# A nanobody against a DUF5666 domain-containing protein

The target is a DUF5666 domain-containing protein from Hyphomicrobiales.

Target sequence: MTRHVLAALAALTAVAAATPSQAADRVRRECDASGVADISMSARWEKRGDRRKFSTEFEAAPGGAFSEGDRIVIRVEGVNVGGVRLETVLGGDLVGDLNLDTRPQEDAKPFPSDFPAVGRGARVEVLRRGEAVLSCKLR

Starting nanobody, numbered sequentially along the chain: QVQLVESGGALVQPGGSLRLSCAASGFMSDGRRRRWYRQAPGKEREWVAGMRRITRRKSYEDSVKGRFTISRDDARNTVYLQMNSLKPEDTAVYYCNVKRFEYYWGQGTQVTVSS

Here is the predicted structure of the unmutated complex.
Amino acid sequence: MTRHVLAALAALTAVAAATPSQAADRVRRECDASGVADISMSARWEKRGDRRKFSTEFEAAPGGAFSEGDRIVIRVEGVNVGGVRLETVLGGDLVGDLNLDTRPQEDAKPFPSDFPAVGRGARVEVLRRGEAVLSCKLR
Amino acid sequence: QVQLVESGGALVQPGGSLRLSCAASGFMSDGRRRRWYRQAPGKEREWVAGMRRITRRKSYEDSVKGRFTISRDDARNTVYLQMNSLKPEDTAVYYCNVKRFEYYWGQGTQVTVSS
Repeated sequence: MTRHVLAALAALTAVAAATPSQAADRVRRECDASGVADISMSARWEKRGDRRKFSTEFEAAPGGAFSEGDRIVIRVEGVNVGGVRLETVLGGDLVGDLNLDTRPQEDAKPFPSDFPAVGRGARVEVLRRGEAVLSCKLR
Repeated sequence: QVQLVESGGALVQPGGSLRLSCAASGFMSDGRRRRWYRQAPGKEREWVAGMRRITRRKSYEDSVKGRFTISRDDARNTVYLQMNSLKPEDTAVYYCNVKRFEYYWGQGTQVTVSS
């Protein structure tokens, strides 16, 4: 009885999350899209062990349908996972970045509690005023 | 990984012209805007020109408007900067840049405008 408990504890600690497997099992999925009106997006999902990161970058040309301060919403597999307001950068383009991290640093935010599971083919959308303006599937 | 290689920098007299190239490899053809920056000795890196992927809309820093032209060859995945009417204040290392989650820079190419 004591041997089995010690072996179980040793097995849990010795193979703790399969440390060599964890290093080899890093998952990264990405997708990109562009659309009319000179807009584009990129999305990236990363997972290694218990650490998760999700990023979406959106760019729009100025002087069209988008303006500084406009809010975009990011949706993953039908779930709103956050929003950002567009800012003007050098050269005049409008940008909005959403960065989620299980251990946020800098401008990253924590994951919302209802963030969906991400598998191959997960859909990422950028919405403006409730309407999807770009979409791509993580590969 | 994205890799960027600039070339075409040289020593040229005031009033001269140069054409810089930025060749990209990796996933650069996926629509990211490519930008030119420059850095003179003792100064901070400054934006010079940019080009949007889909519309090819071009943008320039005020001091180079009318003298510099950005262009693109999609077949070679290469962006160019044609620099005309060069002035001594255009002397700098010129860099090509793209951002996709991280910033990617080339090693730069030196442009020197001097008599």

Every structure and binding outcome here is computed, and none has been checked by experiment.

## CDR3 and CDR2

We begin with E102G in the binder's CDR3, where the glutamate forms a salt bridge with target R44. The edit is predicted to be neutral, so the starting design remains the current lead. The pose shifts, G102 makes a backbone hydrogen bond to target E57, and binder R35 pairs with target D93. These gains may offset the lost bridge.

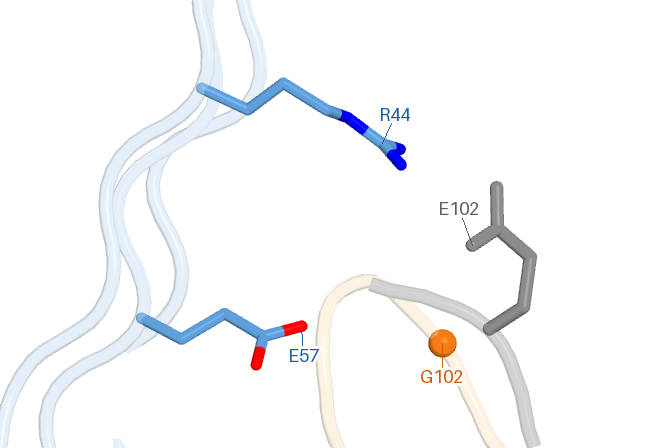
E102G beside target R44 and E57, with the old side chain in gray, the new residue in orange and the target in blue. Throughout, dashed lines are the polar contacts of just the one model drawn; the discussion ignores those that don't recur across predictions.

Next come R52H and T55I in CDR2. Binder R52 bridges to target D38, E59 and D93, while T55 hydrogen-bonds to that same D38. The pair is predicted to be deleterious. No reliable pose emerges. Histidine is shorter and mostly uncharged, and isoleucine has no hydroxyl, so either could leave this acidic patch short of partners.

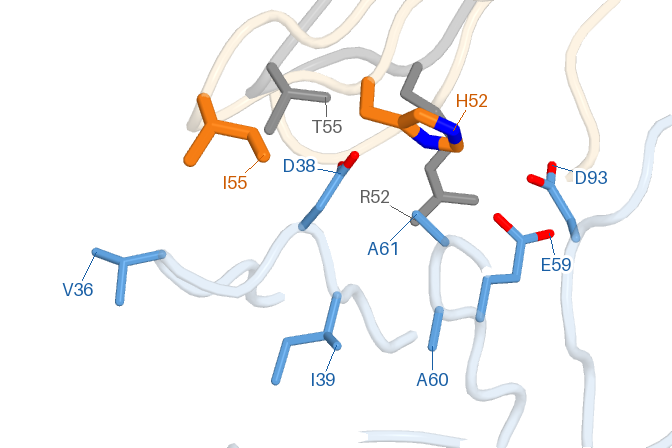
R52H and T55I near target D38, E59 and D93.

Now we change all three loops with R32F, I54M and F101I. Binder R32 hydrogen-bonds to target S42, I54 rests against target S34, and F101 lies across the target's strands at S42, A43, R44, S55 and E57. This design is predicted to bind more weakly. Its placement is uncertain. A branched isoleucine may cover those strands less well than a flat ring, but we cannot separate the edits.

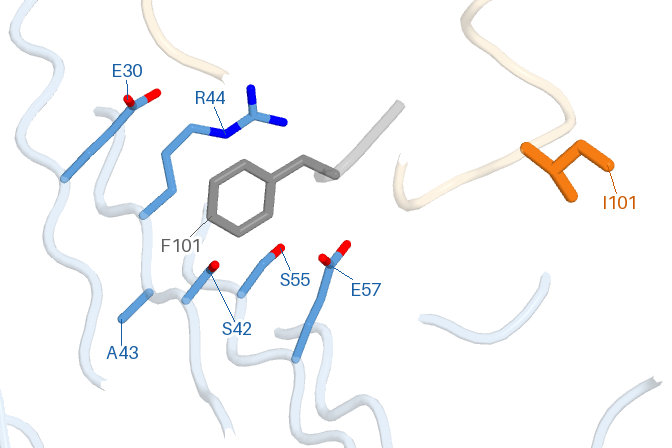
F101I, laid onto the earlier pose, with target S42, R44 and E57.

S59D and F101K alter a binder serine that grazes target G91 and, again, the ring lying on the strands. Together they are computed to be highly unfavorable. There is no dependable pose to inspect. Lysine would bring positive charge near target R44, and aspartate adds negative charge against an acidic target; either might contribute.

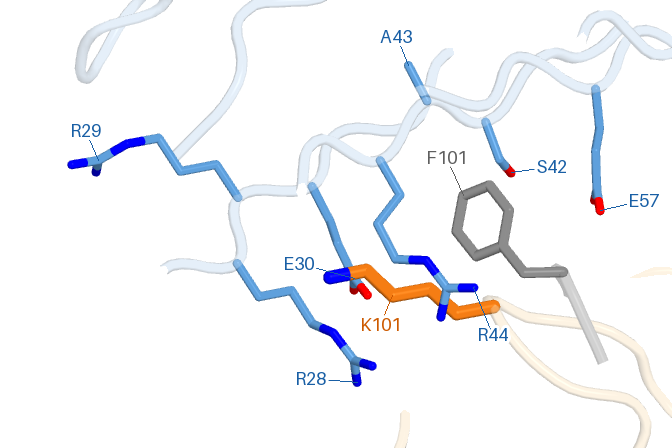
F101K, laid onto the earlier pose, near target E30, R44 and E57.

## CDR1 and CDR2

Consider D30V, R33Q and R52Y. Binder D30 sits near the like-charged target D32, R33 pairs with target D93, and R52 serves the acidic patch. The combination is predicted to destabilize the complex severely. The nanobody finds no convincing position. Removing both arginines from around target D93 plausibly outweighs any relief from repulsion.

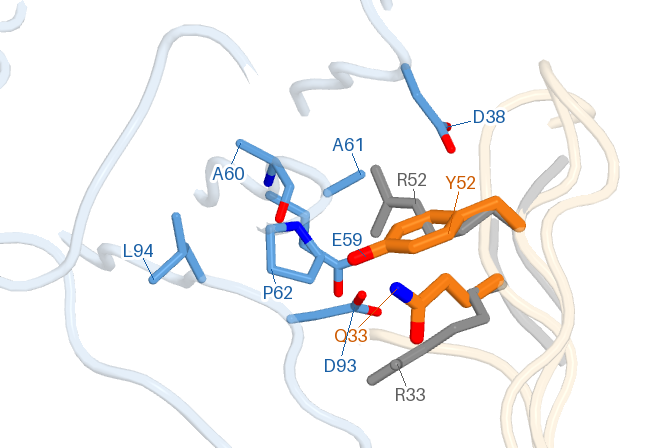
R52Y and R33Q, laid onto the earlier pose, near target D38, E59 and D93.

G31A and T55S are small changes. Binder G31 has no lasting target contact, and T55 touches and hydrogen-bonds to target D38. The pair is predicted to be beneficial and becomes the current lead. Serine keeps the hydrogen bond, while A31 still makes no steady contact. In a shifted pose, binder R33 moves from target D93 to E59 and V95, and binder R100 gains a hydrogen bond to target S42. Alanine may stiffen CDR1, or serine may fit more easily.

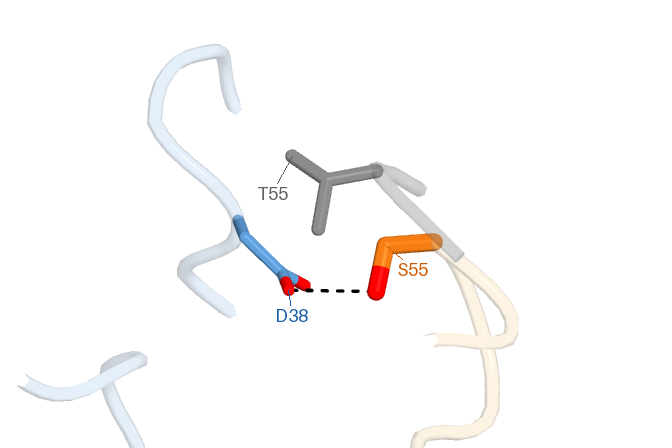
T55S beside target D38.

On that background we try D30K, R33S and I54A. Binder D30 presses against target D32, R33 contacts target E59 and V95, and I54 touches target S34. The design is predicted to bind more tightly and takes over as the current lead. K30 and A54 only brush the target, S33 has no steady contact, and binder S55 loses target D38. Binder R32, however, now reaches target V95 and D97. Ending the repulsion between aspartates may help, though no edit is tested alone.

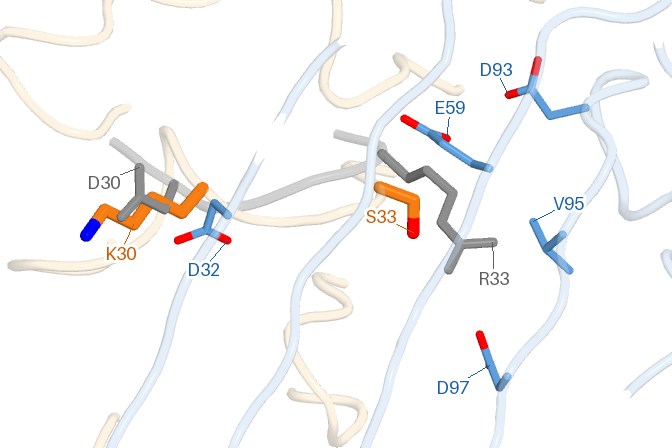
R33S and D30K with target D32, E59 and V95.

## Arginines and the CDR3 ring

R57I and R100S each replace a binder arginine. R57 in CDR2 lies against the target's loops at P62 and G92 and pairs with its D93. R100 in CDR3 bridges to target E30 and D32. The edits are predicted to be very damaging. No pose can be trusted, perhaps because charge pairing disappears at both ends of the site.

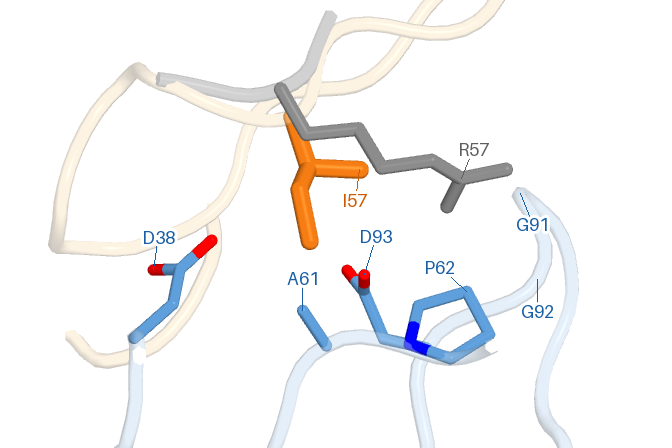
R57I, laid onto the earlier pose, near target P62, G92 and D93.

What about R32E, R56Y and F101L? Binder R32 touches target E59 and V95 and pairs with D97, R56 has no regular partner, and F101 covers its strand patch. This set is computed to be strongly unfavorable. The binding mode is unresolved. Glutamate would face target carboxylates, and leucine offers less flat surface than phenylalanine, so we have more than one suspect.

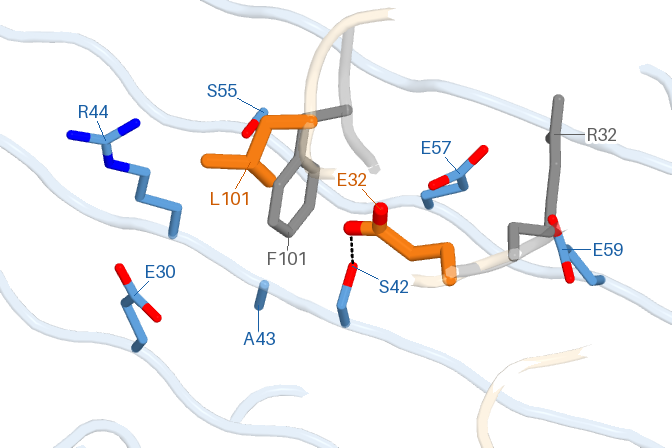
F101L and R32E with target S42, R44, E57 and E59.

R32H, R35L and F101Y revisit those positions at 32 and 101, and also replace binder R35, which hydrogen-bonds to the backbone of target L90. The design is predicted to bind far more weakly. It yields no credible pose. Tyrosine keeps the ring, so its added hydroxyl, the loss of the arginines, or both could be responsible.

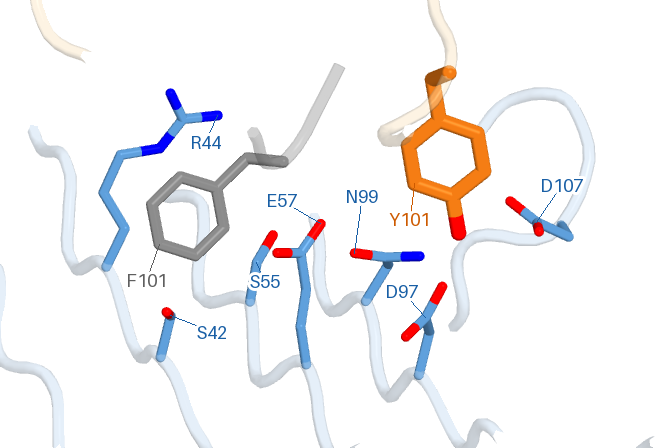
F101Y, laid onto the earlier pose, near target S42, R44 and E57.

## The edge of CDR2 and the target's strands

K58T changes a CDR2 lysine that has no steady target contact. The edit is predicted to be tolerated, with no clear gain, and we keep the current lead. Threonine also stays clear of the target, which probably explains the indifference. Nearby, binder S55 regains target D38 while binder R57 leaves target P62.

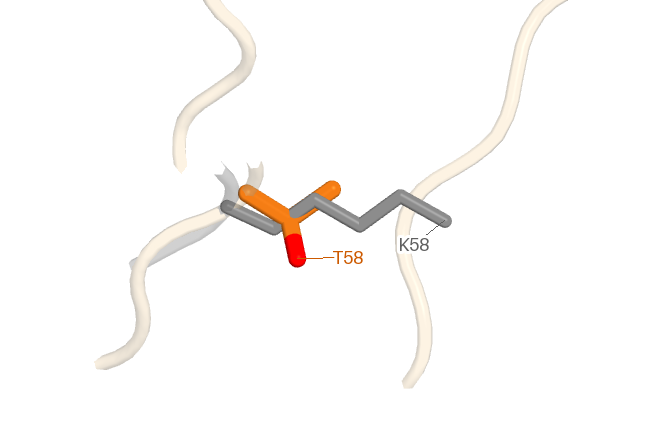
K58T, with no target residue close enough to be drawn.

Then come K30S, R53S and F101L. Binder K30 grazes target D32 and S42, R53 contacts target S40 and S42 and pairs with E59, and F101 occupies its usual patch. The result is predicted to be highly deleterious. The nanobody adopts a different pose. S53 retains hydrogen bonds but cannot form the salt bridge, and L101 ends up at target D107. Losing the ring's seat may matter, as may losing positive charge.

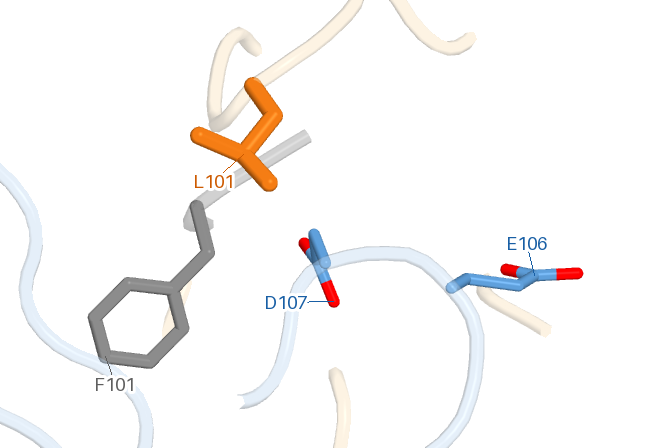
F101L near target E106 and D107, with the old binder laid onto the new pose.

K99L stands alone, replacing the CDR3 lysine that bridges to target E57 and D97. It is predicted to destabilize the complex. Leucine makes no lasting contact, and binder R52 loses its bridge to target D38, although other CDR2 contacts form. We can infer that these carboxylates favor a positive partner at position 99.

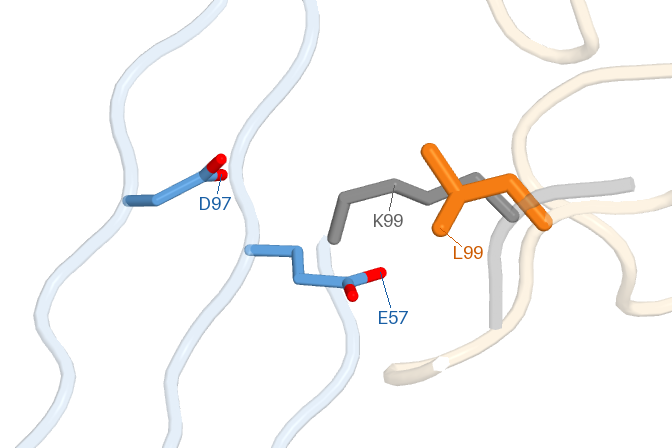
K99L beside target E57 and D97.

## CDR1 against the strands

R32L is another single edit. The binder's arginine lies on target E59 and V95 and pairs with D97. The change is predicted to be advantageous, giving us a new current lead. Leucine settles against target S40, E57 and E59, presumably using the carbon portions of those side chains. Binder R35 now bridges to target E59 and D93, and framework Y37 hydrogen-bonds to the backbone of target L90, while R52 gives up its bridge to E59. Snug packing seems to be worth more here than the D97 bridge.

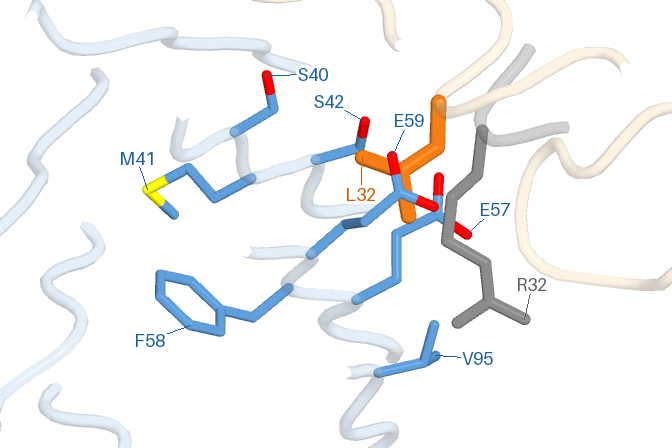
R32L with target S40, E57, E59 and V95.

L32K puts a positive charge where that leucine meets target S40, E57 and E59. The design is predicted to bind much more weakly. Yet lysine pairs with target D97, hydrogen-bonds to the F58 backbone and touches V95. The pose shifts, and binder R53 loses hydrogen bonds to target A33 and S34. Burying the charge may be costly, but arginine was accommodated here, and the contacts do not fully explain so large a drop.

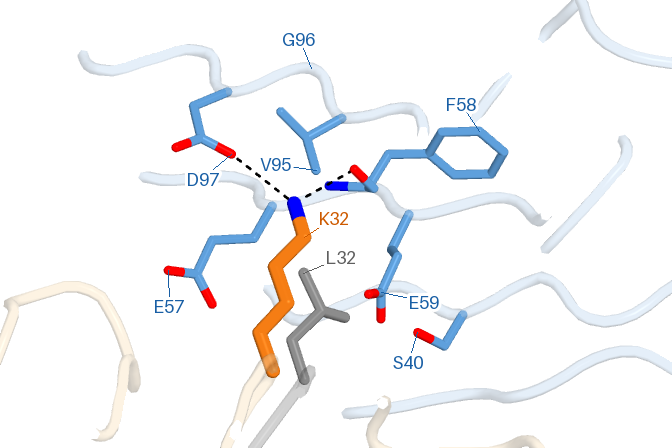
L32K with target E57, F58, E59 and D97.

R35E and F101D introduce acids. Binder R35 pairs with target E59 and D93, and F101 covers the strands from target S42 to R44 and at S55 and E57. The pair is computed to be very unfavorable. No well-defined complex appears. Both carboxylates would probably face target acids, and the ring's packing would be gone.

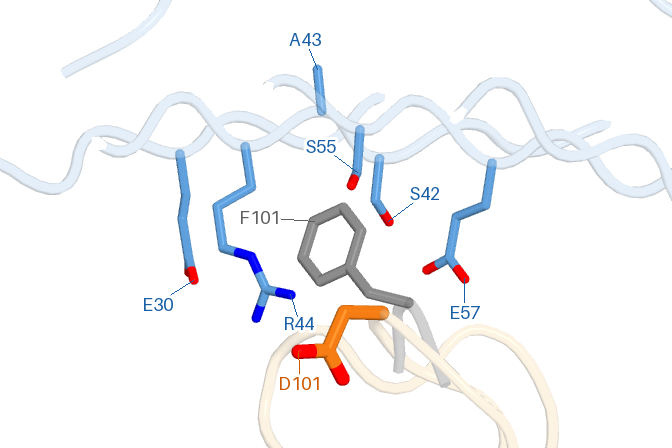
F101D, laid onto the earlier pose, near target E30, R44 and E57.

## What the target wants

The best design overall is the R32L lead, carrying D30K, G31A, R32L, R33S, I54A and T55S. It is predicted to bind far more tightly than the start, with a confidently modelled interface.

Final sequence: QVQLVESGGALVQPGGSLRLSCAASGFMSKALSRRWYRQAPGKEREWVAGMRRASRRKSYEDSVKGRFTISRDDARNTVYLQMNSLKPEDTAVYYCNVKRFEYYWGQGTQVTVSS

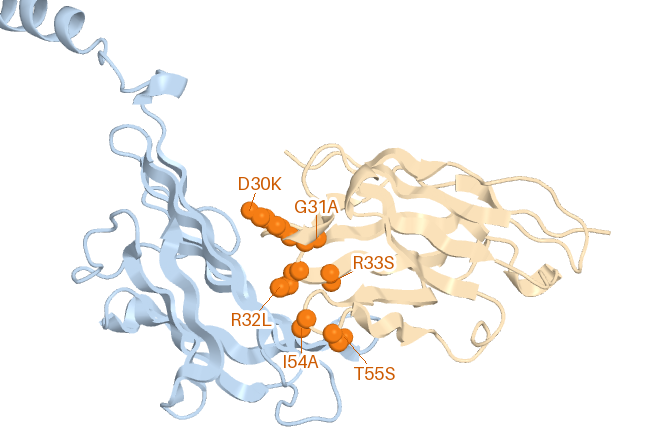
The final complex, with the target in pale blue, the binder in pale orange and side chains that differ from the start as orange spheres.

The predictions favor long, positive side chains aimed at the target's acids. Binder K99 pairs with E57 and D97, R100 with E30 and D32, R53 with D32, R52 with D38 and D93, and R35 with E59 and D93. Of these, only K99 was tested alone.

Among those charges, the predictions favor close packing: leucine at binder position 32, phenylalanine at 101 across the strands, and framework Y37 and W47 against the target's L90 loop. Every design replacing F101 fared worse, though each carried other edits. Small residues appear to suit binder positions 54 and 55, with a hydroxyl at 55 for target D38, while 58 and 102 show room for change.

The predictions argue against adding acids opposite this surface, stripping its paired basic residues, or placing lysine at binder position 32. Even on an acidic target, an extra salt bridge does not guarantee better predicted binding.